The target is a zinc ribbon domain-containing protein from Gammaproteobacteria.

Target sequence: MTRNNATSSYDCPHCGQSLSQTAHGQQWHCAHCEQDYLERVLCPTCQSPLEVLKACGAVDYFCPQCNSLQSKRQVIYQLQSI

Starting antibody Fv, with VH and VL each numbered sequentially: VH: DVQLQESGPSLVKPSQTLSLTCSVTGDSVRVKFWSWIRKFPGNRLEYMGYVLSPDRINYNPSLKSRISITRDTSKNQYYLDLNSVTTEDTATYYCANIPLDYWGQGTLVTVSA VL: DIVLTQSPATLSVTPGNSVSLSCRASQSVIIILHWYQQKSHESPRLLIKYANELQSGIPSRFRGRGRGTRFRLSINSVETEDFGMYFCQQSNDDPRTFGGGTKLEIK

The predicted pose of the binder on its target:
């Protein structure tokens, strides 16, 4: 499952029930399937995982494959089962 | 193809500023965002900080009052300044890119009177 | 800071045998944990990102697994070129931190 922003409204890709966000923020849980997911941020151009860089209260997304910073509004959020 | 190379003094006296340069040769577009890492005697590694731009820097809080990381992209160089050093700052210093897949060879800096 | 504890500190192995190295985090890093190899007189070399993603040019005998606070690096059929230090590193929280390392040495 992918989308262009991080929210608290993911549905489980296996059973369709709502996921709950864990205390760690990037991890989501399906109580029905007892499955955890990592919310990954992907490059909109090549779909490679982005490096998330925090500096001075800002967050930047760097694609090592494209060797470029990516727009926060265009990054792809994807659930990866863990 | 891409090489990072640390340079600077190998011996620094206590209370002085340790200053190092990292130079990038080869395909410098692969090393846009730079980090400093150091390895203490006994193999303990410490991530010191990274620079994205002059106003976008992330320092390890343990070093925040003493560390400065700057860069000159026209020269493909970036710099580490560590103020008020003590013998506990003796370490091998590495520069690396942000994903840490390109590293310099490391330079040993000894802090001794 | 997240503390990464690696065990054992030293692991002696005969080439051809398989080994497993442990990394434990003081709090969850989800899967945002990476493995490096450092041989004597060399710079660290990235082996695995995100717990299990083998990097280009790294032999398939290396395998990572784990999540949360418990991670392992496995080396199937150790070769003589594999001896050296192995470090885990997390980038889930700032500051980014490294484990204390495991020395893999010939038995």
């Amino acid at each position: 499952m992918t989308r262009n922003n991080a929210t608290s409204s993911y549905d489980c890709p296996h059973c369709g029930q709502s996921l709950s966000q864990t205390a760690h923020g990037q991890q989501w849980h399906c109580a029905h399937c007892e499955q955890d997911y990592l919310e990954r941020v992907l490059c909109p151009t090549c779909q490679s995982p982005l490096e998330v860089l925090k500096a001075c209260g800002a967050v930047d997304y760097f694609c090592p494959q494209c060797n470029s910073l990516q727009s926060k509004r265009q990054v792809i959020y994807q659930l990866q089962s863990i | 193809d891409v090489q990072l190379q640390e340079s600077g003094p190998s011996l620094v006296k206590p209370s002085q500023t340790l200053s190092l340069t990292c130079s990038v040769t080869g395909d410098s577009v692969r090393v846009k965002f730079w980090s400093w890492i150091r390895k203490f005697p006994g193999n303990r590694l410490e991530y010191m900080g990274y620079v994205l731009s002059p106003d976008r820097i992330n320092y390890n809080p343990s070093l925040k009052s003493r560390i400065s990381i700057t860069r000159d992209t026209s020269k493909n160089q970036y710099y580490l300044d560590l103020n008020s050093v003590t013998t506990e700052d003796t370490a091998t210093y590495y520069c690396a890119n942000i994903p840490l897949d390109y590293w310099g060879q490391g330079t040993l800096v000894t802090v001794s009177a | 800071d997240i503390v990464l504890t690696q065990s054992p500190a030293t692991l002696s192995v005969t080439p051809g045998n398989s080994v497993s190295l442990s990394c434990r985090a003081s709090q969850s890093v989800i899967i945002i944990l990476h493995w490096y190899q450092q041989k004597s007189h060399e710079s660290p070399r990235l082996l695995i990102k995100y717990a299990n993603e083998l990097q280009s040019g790294i032999p398939s005998r290396f395998r990572g697994r784990g999540r949360g606070t418990r991670f392992r690096l496995s080396i199937n059929s150790v070769e003589t070129e594999d001896f050296g230090m192995y470090f885990c590193q997390q980038s889930n929280d700032d500051p980014r931190t490294f484990g204390g390392g495991t020395k893999l040495e010939i038995k």

Every structure and binding effect described here comes from computation, not measurement.

What happens when VH R30->K in CDR-H1 is combined with VH R56->Y in CDR-H2?

Prediction: The mutant scores far below the starting design, which remains the incumbent. VH R30 only grazes target N67, whereas VH R56 packs against target D60 and forms a salt bridge with it. Tyrosine cannot supply that positive charge, a plausible cost, but the mutant has no reliable pose to confirm it.

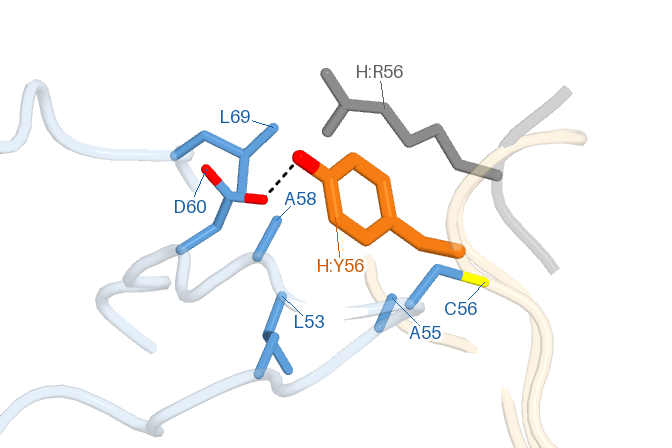
VH R56->Y near target L53, A55 and D60, with the old side chain gray, the new one orange and target residues blue. Here and below, any dashes link polar atoms that lie close in one sampled model; a bond that most other predictions lack is treated as absent in the text.

How does CDR-H2 respond to VH D55->W with VH R56->H?

Prediction: The modelled interaction is essentially unchanged, and the incumbent stays. VH D55 brushes target C56, while the tryptophan finds no lasting partner. VH H56 trades the salt bridge for hydrogen bonds to target D60 and the L53 backbone, and packs along L53, K54, A55 and D60. These contacts may offset the lost charge pairing.

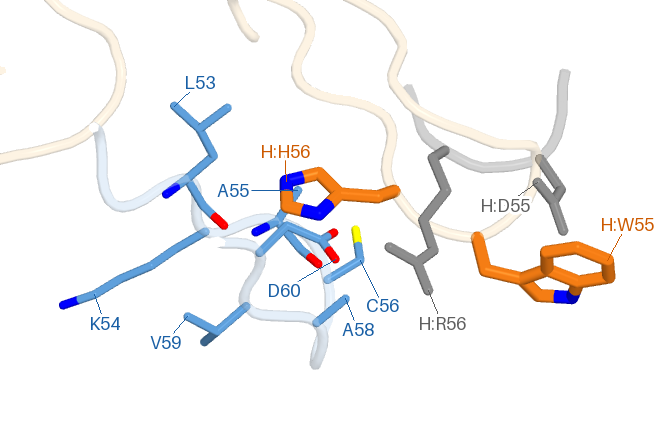
VH R56->H and D55->W beside target L53, K54, A55 and D60.

What about two tyrosines in that loop, VH L52->Y and VH R56->Y?

Prediction: The pair is predicted to destabilize the complex and is dropped. In the incumbent, VH L52 rests on target L53 and D60, and VH R56 also engages D60. Two large rings may crowd this patch, although the mutant's placement is too uncertain to tell.

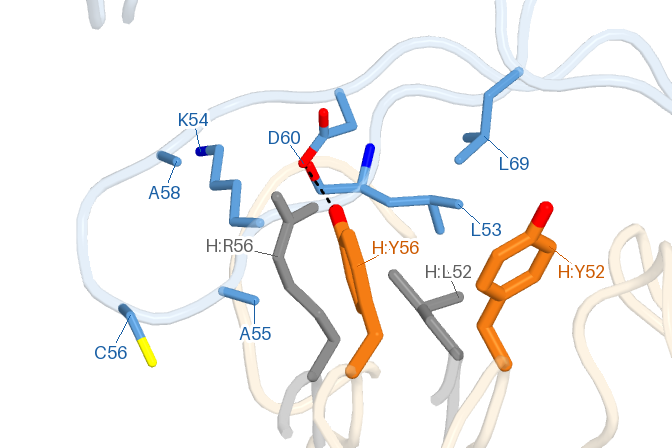
VH L52->Y and R56->Y near target L53, A55 and D60.

What does VH I57->D do, also in CDR-H2?

Prediction: The modelled interaction gets stronger, and this mutant becomes the incumbent. The isoleucine skims target A55 and C56, and the aspartate adds only a light touch on K54. Elsewhere, VH N58 now packs on target K54 and VH K32 gains a backbone hydrogen bond to N67. A polar residue may suit this barely buried position and help its neighbours settle.

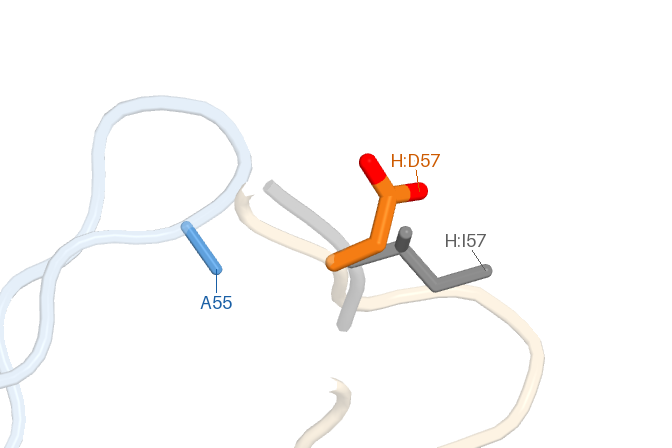
VH I57->D next to target A55.

How does VH L100->Q in CDR-H3 fare?

Prediction: It scores far below the incumbent and is discarded. VH L100 has no persistent contact with the target, so lost contacts cannot explain why the mutant lacks a dependable pose. The leucine may support the loop from within, positioning VH I98 and P99 against target E51, L53 and P64.

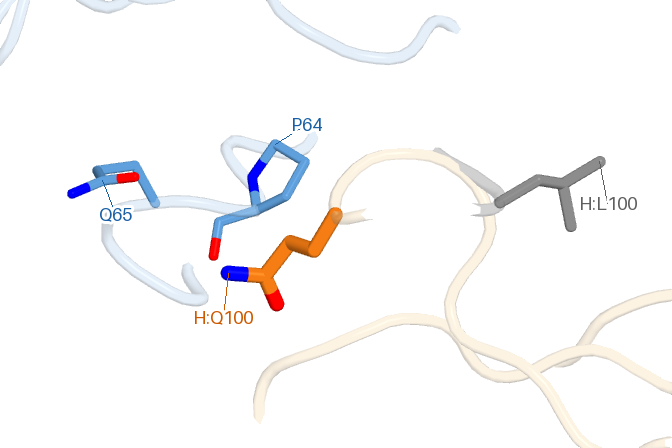
VH L100->Q, overlaid on the earlier design's pose, near target P64 and Q65.

What follows from VH K32->G in CDR-H1 together with VH Y50->E in CDR-H2?

Prediction: The modelled interaction gets much weaker, so neither is kept. VH K32 makes a backbone hydrogen bond to target N67, while VH Y50 covers target L53 and hydrogen-bonds to the K54 backbone. Glycine could loosen its loop, and glutamate is a poor partner for leucine. With no clear pose, either could be responsible.

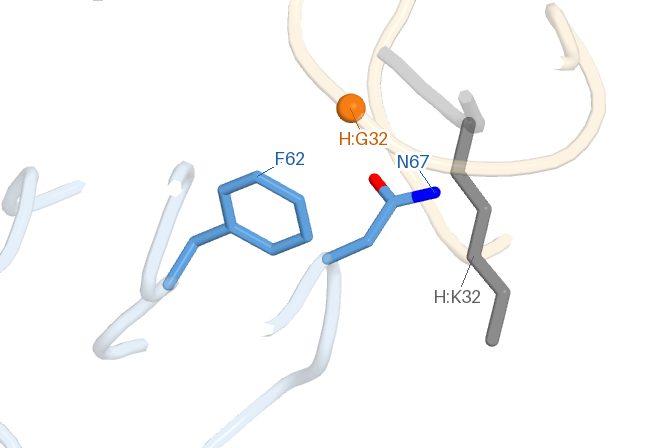
VH K32->G beside target F62 and N67.

What if VH D57->L is paired with VL Y50->S in CDR-L2?

Prediction: This mutant falls far below the incumbent, which stands. No trustworthy pose emerges. Serine removes the ring that lies against target R40, and leucine returns a hydrophobic group to the fringe near target A55 and C56. Both are plausible costs.

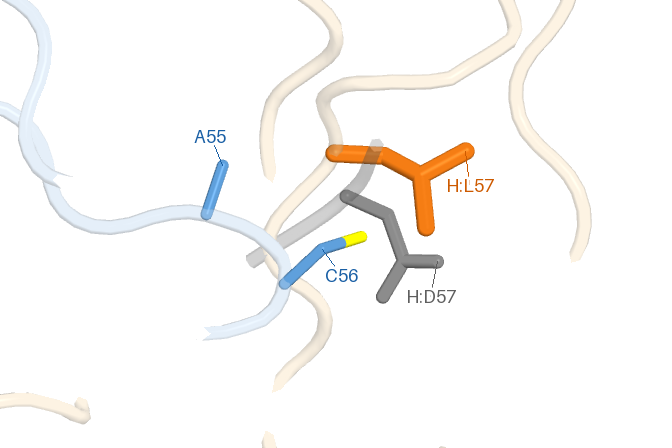
VH D57->L near target A55 and C56.

How does VL I30->M in CDR-L1 compare?

Prediction: It is predicted to destabilize the complex, and isoleucine stays. VL I30 nestles against target Q26, Q27 and L38. Methionine keeps Q26 and L38 but loses Q27, and VH I98 loses its packing on target E51. The compact, branched side chain seems to fit better than a long, flexible one.

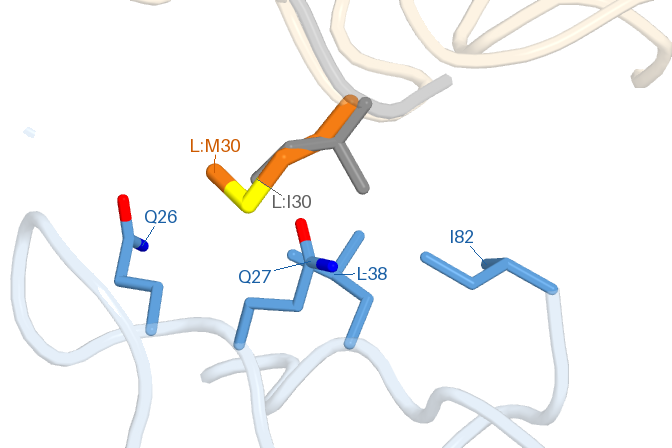
VL I30->M among target Q26, Q27 and L38.

What comes of VH R30->Q and VH K32->R, both in CDR-H1?

Prediction: The mutant scores level with the incumbent and is not adopted. Both original residues make backbone hydrogen bonds to target N67. In their place, VH Q30 packs on N67 and VH R32 on target F62, apparently an even exchange.

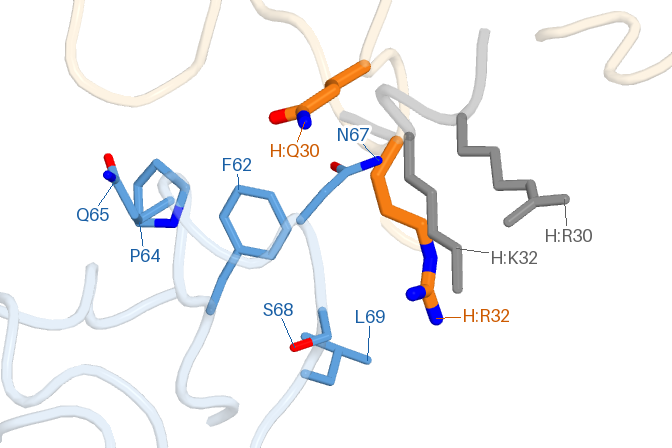
VH K32->R and R30->Q near target F62 and N67.

What is the effect of VH Y50->K alone?

Prediction: The modelled interaction weakens sharply, and the mutation is rejected. Lysine removes the ring over target L53 and the hydroxyl that reaches the K54 backbone, and the model no longer settles on a pose. Together with the earlier glutamate mutant, this suggests that charge is unwelcome here.

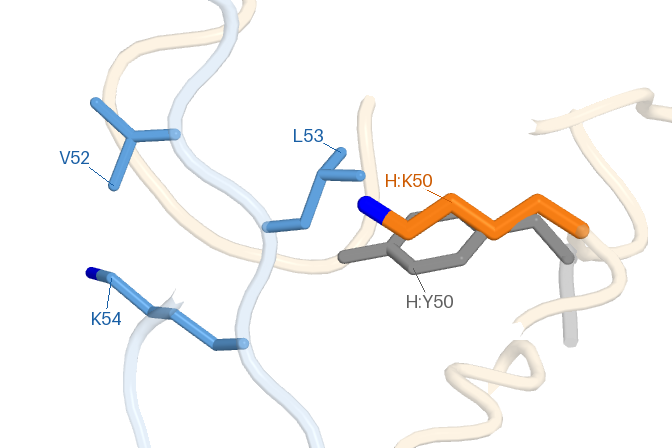
VH Y50->K, overlaid on the earlier design's pose, by target V52, L53 and K54.

And VH R30->P together with VH Y50->F?

Prediction: The pair is predicted to stabilize the complex, giving a new incumbent. VH F50 still packs on target L53 but gives up the hydrogen bond to K54, so the ring appears to matter more than the hydroxyl. VH P30 retains the backbone hydrogen bond to target N67, and VH V29 gains packing there, perhaps because proline stiffens the loop. VH N58 packing on target K54 and a VL R96 hydrogen bond to V52 are lost. Neither mutation can be credited separately.

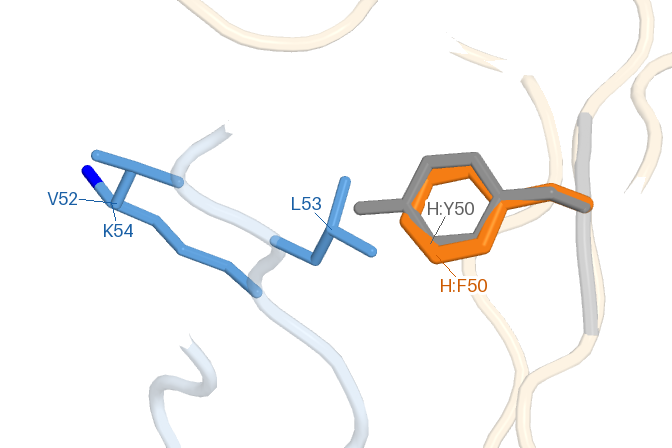
VH Y50->F beside target V52, L53 and K54.

What happens with VL S28->T in CDR-L1 and VL N92->V in CDR-L3?

Prediction: The mutant scores above the incumbent and replaces it. Both original residues only brush the target loop around H24. Now VL T28 makes a backbone hydrogen bond to H24, VL V92 packs against it, and VL I30 also reaches target A23. The two small, branched residues may jointly give this loop a closer fit.

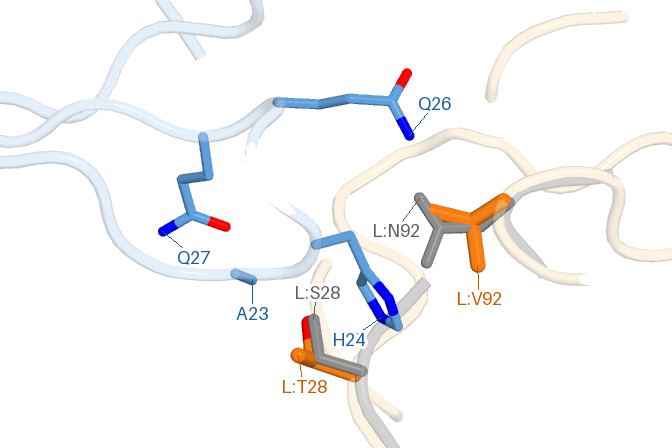
VL S28->T and N92->V around target A23, H24, Q26 and Q27.

What does VL I31->E do in CDR-L1?

Prediction: The modelled interaction gets far weaker, so isoleucine is retained. VL I31 packs on target L38 and I82. Glutamate instead forms a salt bridge with target R40, and the pose shifts. Despite some new packing, VH P30 and K32 lose their hydrogen bonds to target N67, and VH F33 leaves L69. The salt bridge seems poor compensation for a hydrophobic anchor.

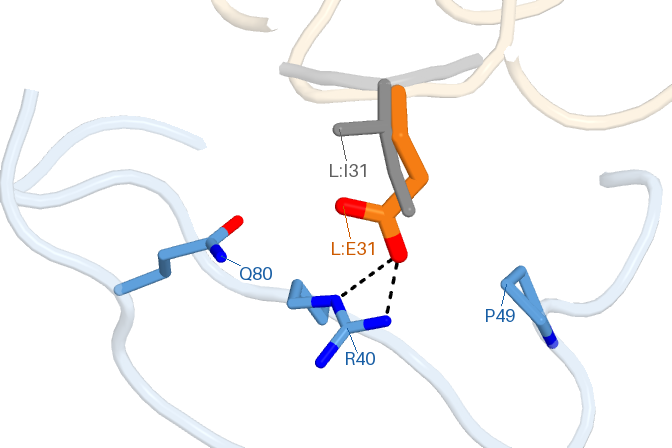
VL I31->E near target R40, P49 and Q80, with the old binder overlaid on the new pose.

How do VH N58->D in CDR-H2 and VL Y50->K fare together?

Prediction: They are predicted to destabilize the complex severely, and both are dropped. The mutant's pose is unresolved. VH N58 hydrogen-bonds to the target K54 backbone, which aspartate may be unable to do without an amide donor. VL Y50 lies on target L38 and R40, where lysine could face repulsion from the arginine.

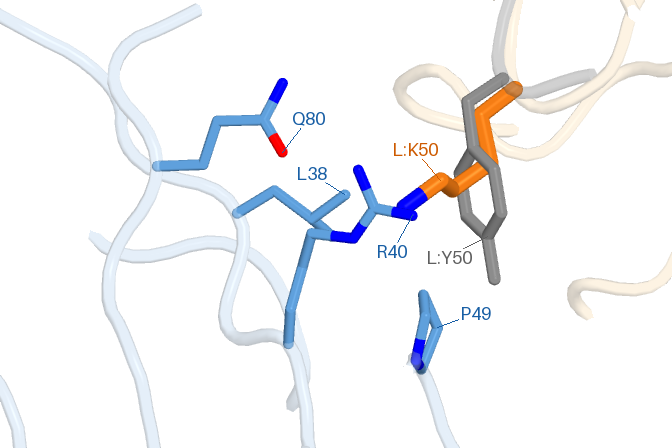
VL Y50->K, overlaid on the earlier design's pose, near target L38 and R40.

What about VH D57->S?

Prediction: The two score about alike, and the incumbent keeps its aspartate. Serine still skims target A55 and C56, losing only the faint contact with K54. This suggests that the earlier gain came from a small polar residue replacing isoleucine, more than from negative charge.

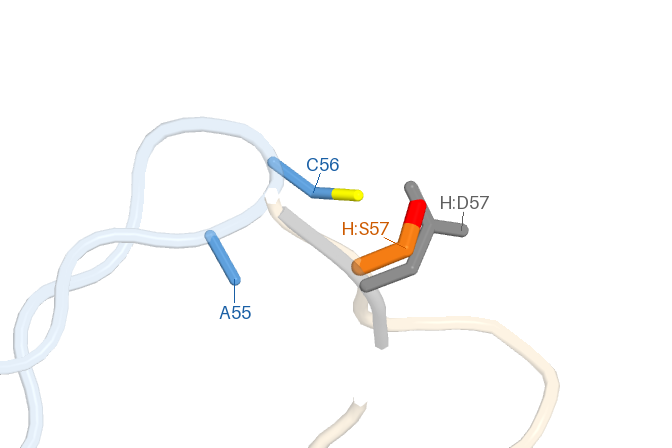
VH D57->S next to target A55 and C56.

What results from VH I98->A in CDR-H3 with VL D94->S in CDR-L3?

Prediction: The mutant scores below the incumbent and is set aside. VL position 94 barely meets target K54 either way. VH I98 packs on target E51 and L53, whereas alanine touches F62 instead. VH F33 moves from target L69 to L53, and VH L52 loses L53. Alanine probably leaves too much space, though its effect is not isolated.

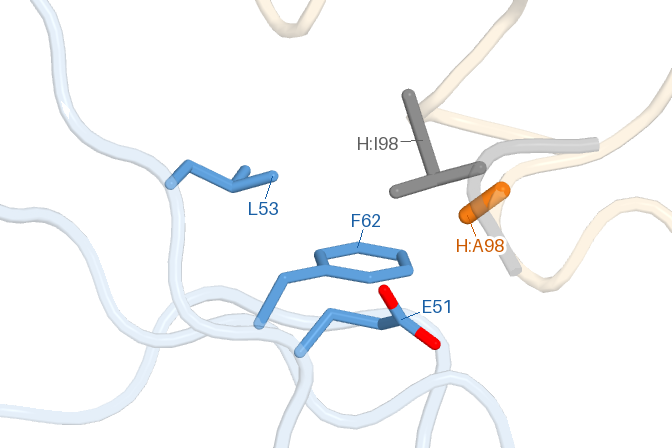
VH I98->A among target E51, L53 and F62.

How does VH K32->N with VH I98->F compare?

Prediction: The modelled interaction gets weaker, and the incumbent holds. VH N32 preserves the backbone hydrogen bond to target N67 and adds packing on F62. VH F98 still contacts target E51 and L53, and VH F33 gains L53. These contacts do not explain the decline, though the larger ring may fit awkwardly.

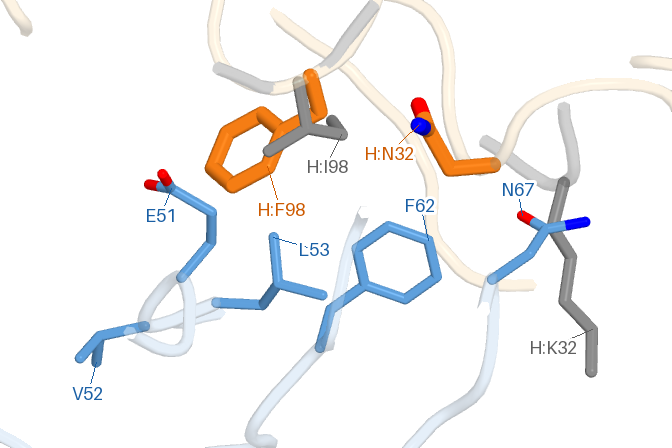
VH I98->F and K32->N near target E51, L53, F62 and N67.

The best design overall carries VH R30->P, Y50->F and I57->D with VL S28->T and N92->V. It scores far above the starting design, and its interface is predicted with confidence.

Final sequence: VH: DVQLQESGPSLVKPSQTLSLTCSVTGDSVPVKFWSWIRKFPGNRLEYMGFVLSPDRDNYNPSLKSRISITRDTSKNQYYLDLNSVTTEDTATYYCANIPLDYWGQGTLVTVSA VL: DIVLTQSPATLSVTPGNSVSLSCRASQTVIIILHWYQQKSHESPRLLIKYANELQSGIPSRFRGRGRGTRFRLSINSVETEDFGMYFCQQSVDDPRTFGGGTKLEIK

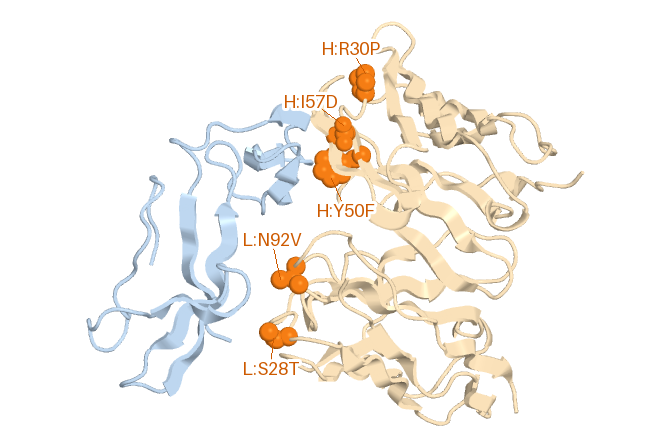
The final complex, with the target pale blue, the binder pale orange and side chains that differ from the start as orange spheres.

The predictions favor hydrophobic cover for two target patches. Around target L53, F62 and L69, that means aromatic rings at VH 33 and 50 and mid-sized aliphatic residues at VH 52 and 98. Around target L38, it means isoleucines at VL 30, 31 and 32, with VL Y50 spanning L38 and R40.

Polar contacts surround these patches. Target D60 pairs with VH R56, although histidine appears workable. Target E51 pairs with VL K49 and R96, R40 with VL E53, and D36 with VL R67. VH N58 hydrogen-bonds to the target K54 backbone. At the edges, the models favor CDR-H1 backbone contacts with target N67, small branched residues at VL 28 and 92 beside target H24, and a small polar residue at VH 57.

The predictions argue against charge at VH 50 or VL 31, methionine at VL 30, and glutamine at VH 100, even though that position makes no steady target contact. From paired mutations only, they also discourage tyrosine at VH 56, removing the ring at VL 50, and shrinking or enlarging VH I98.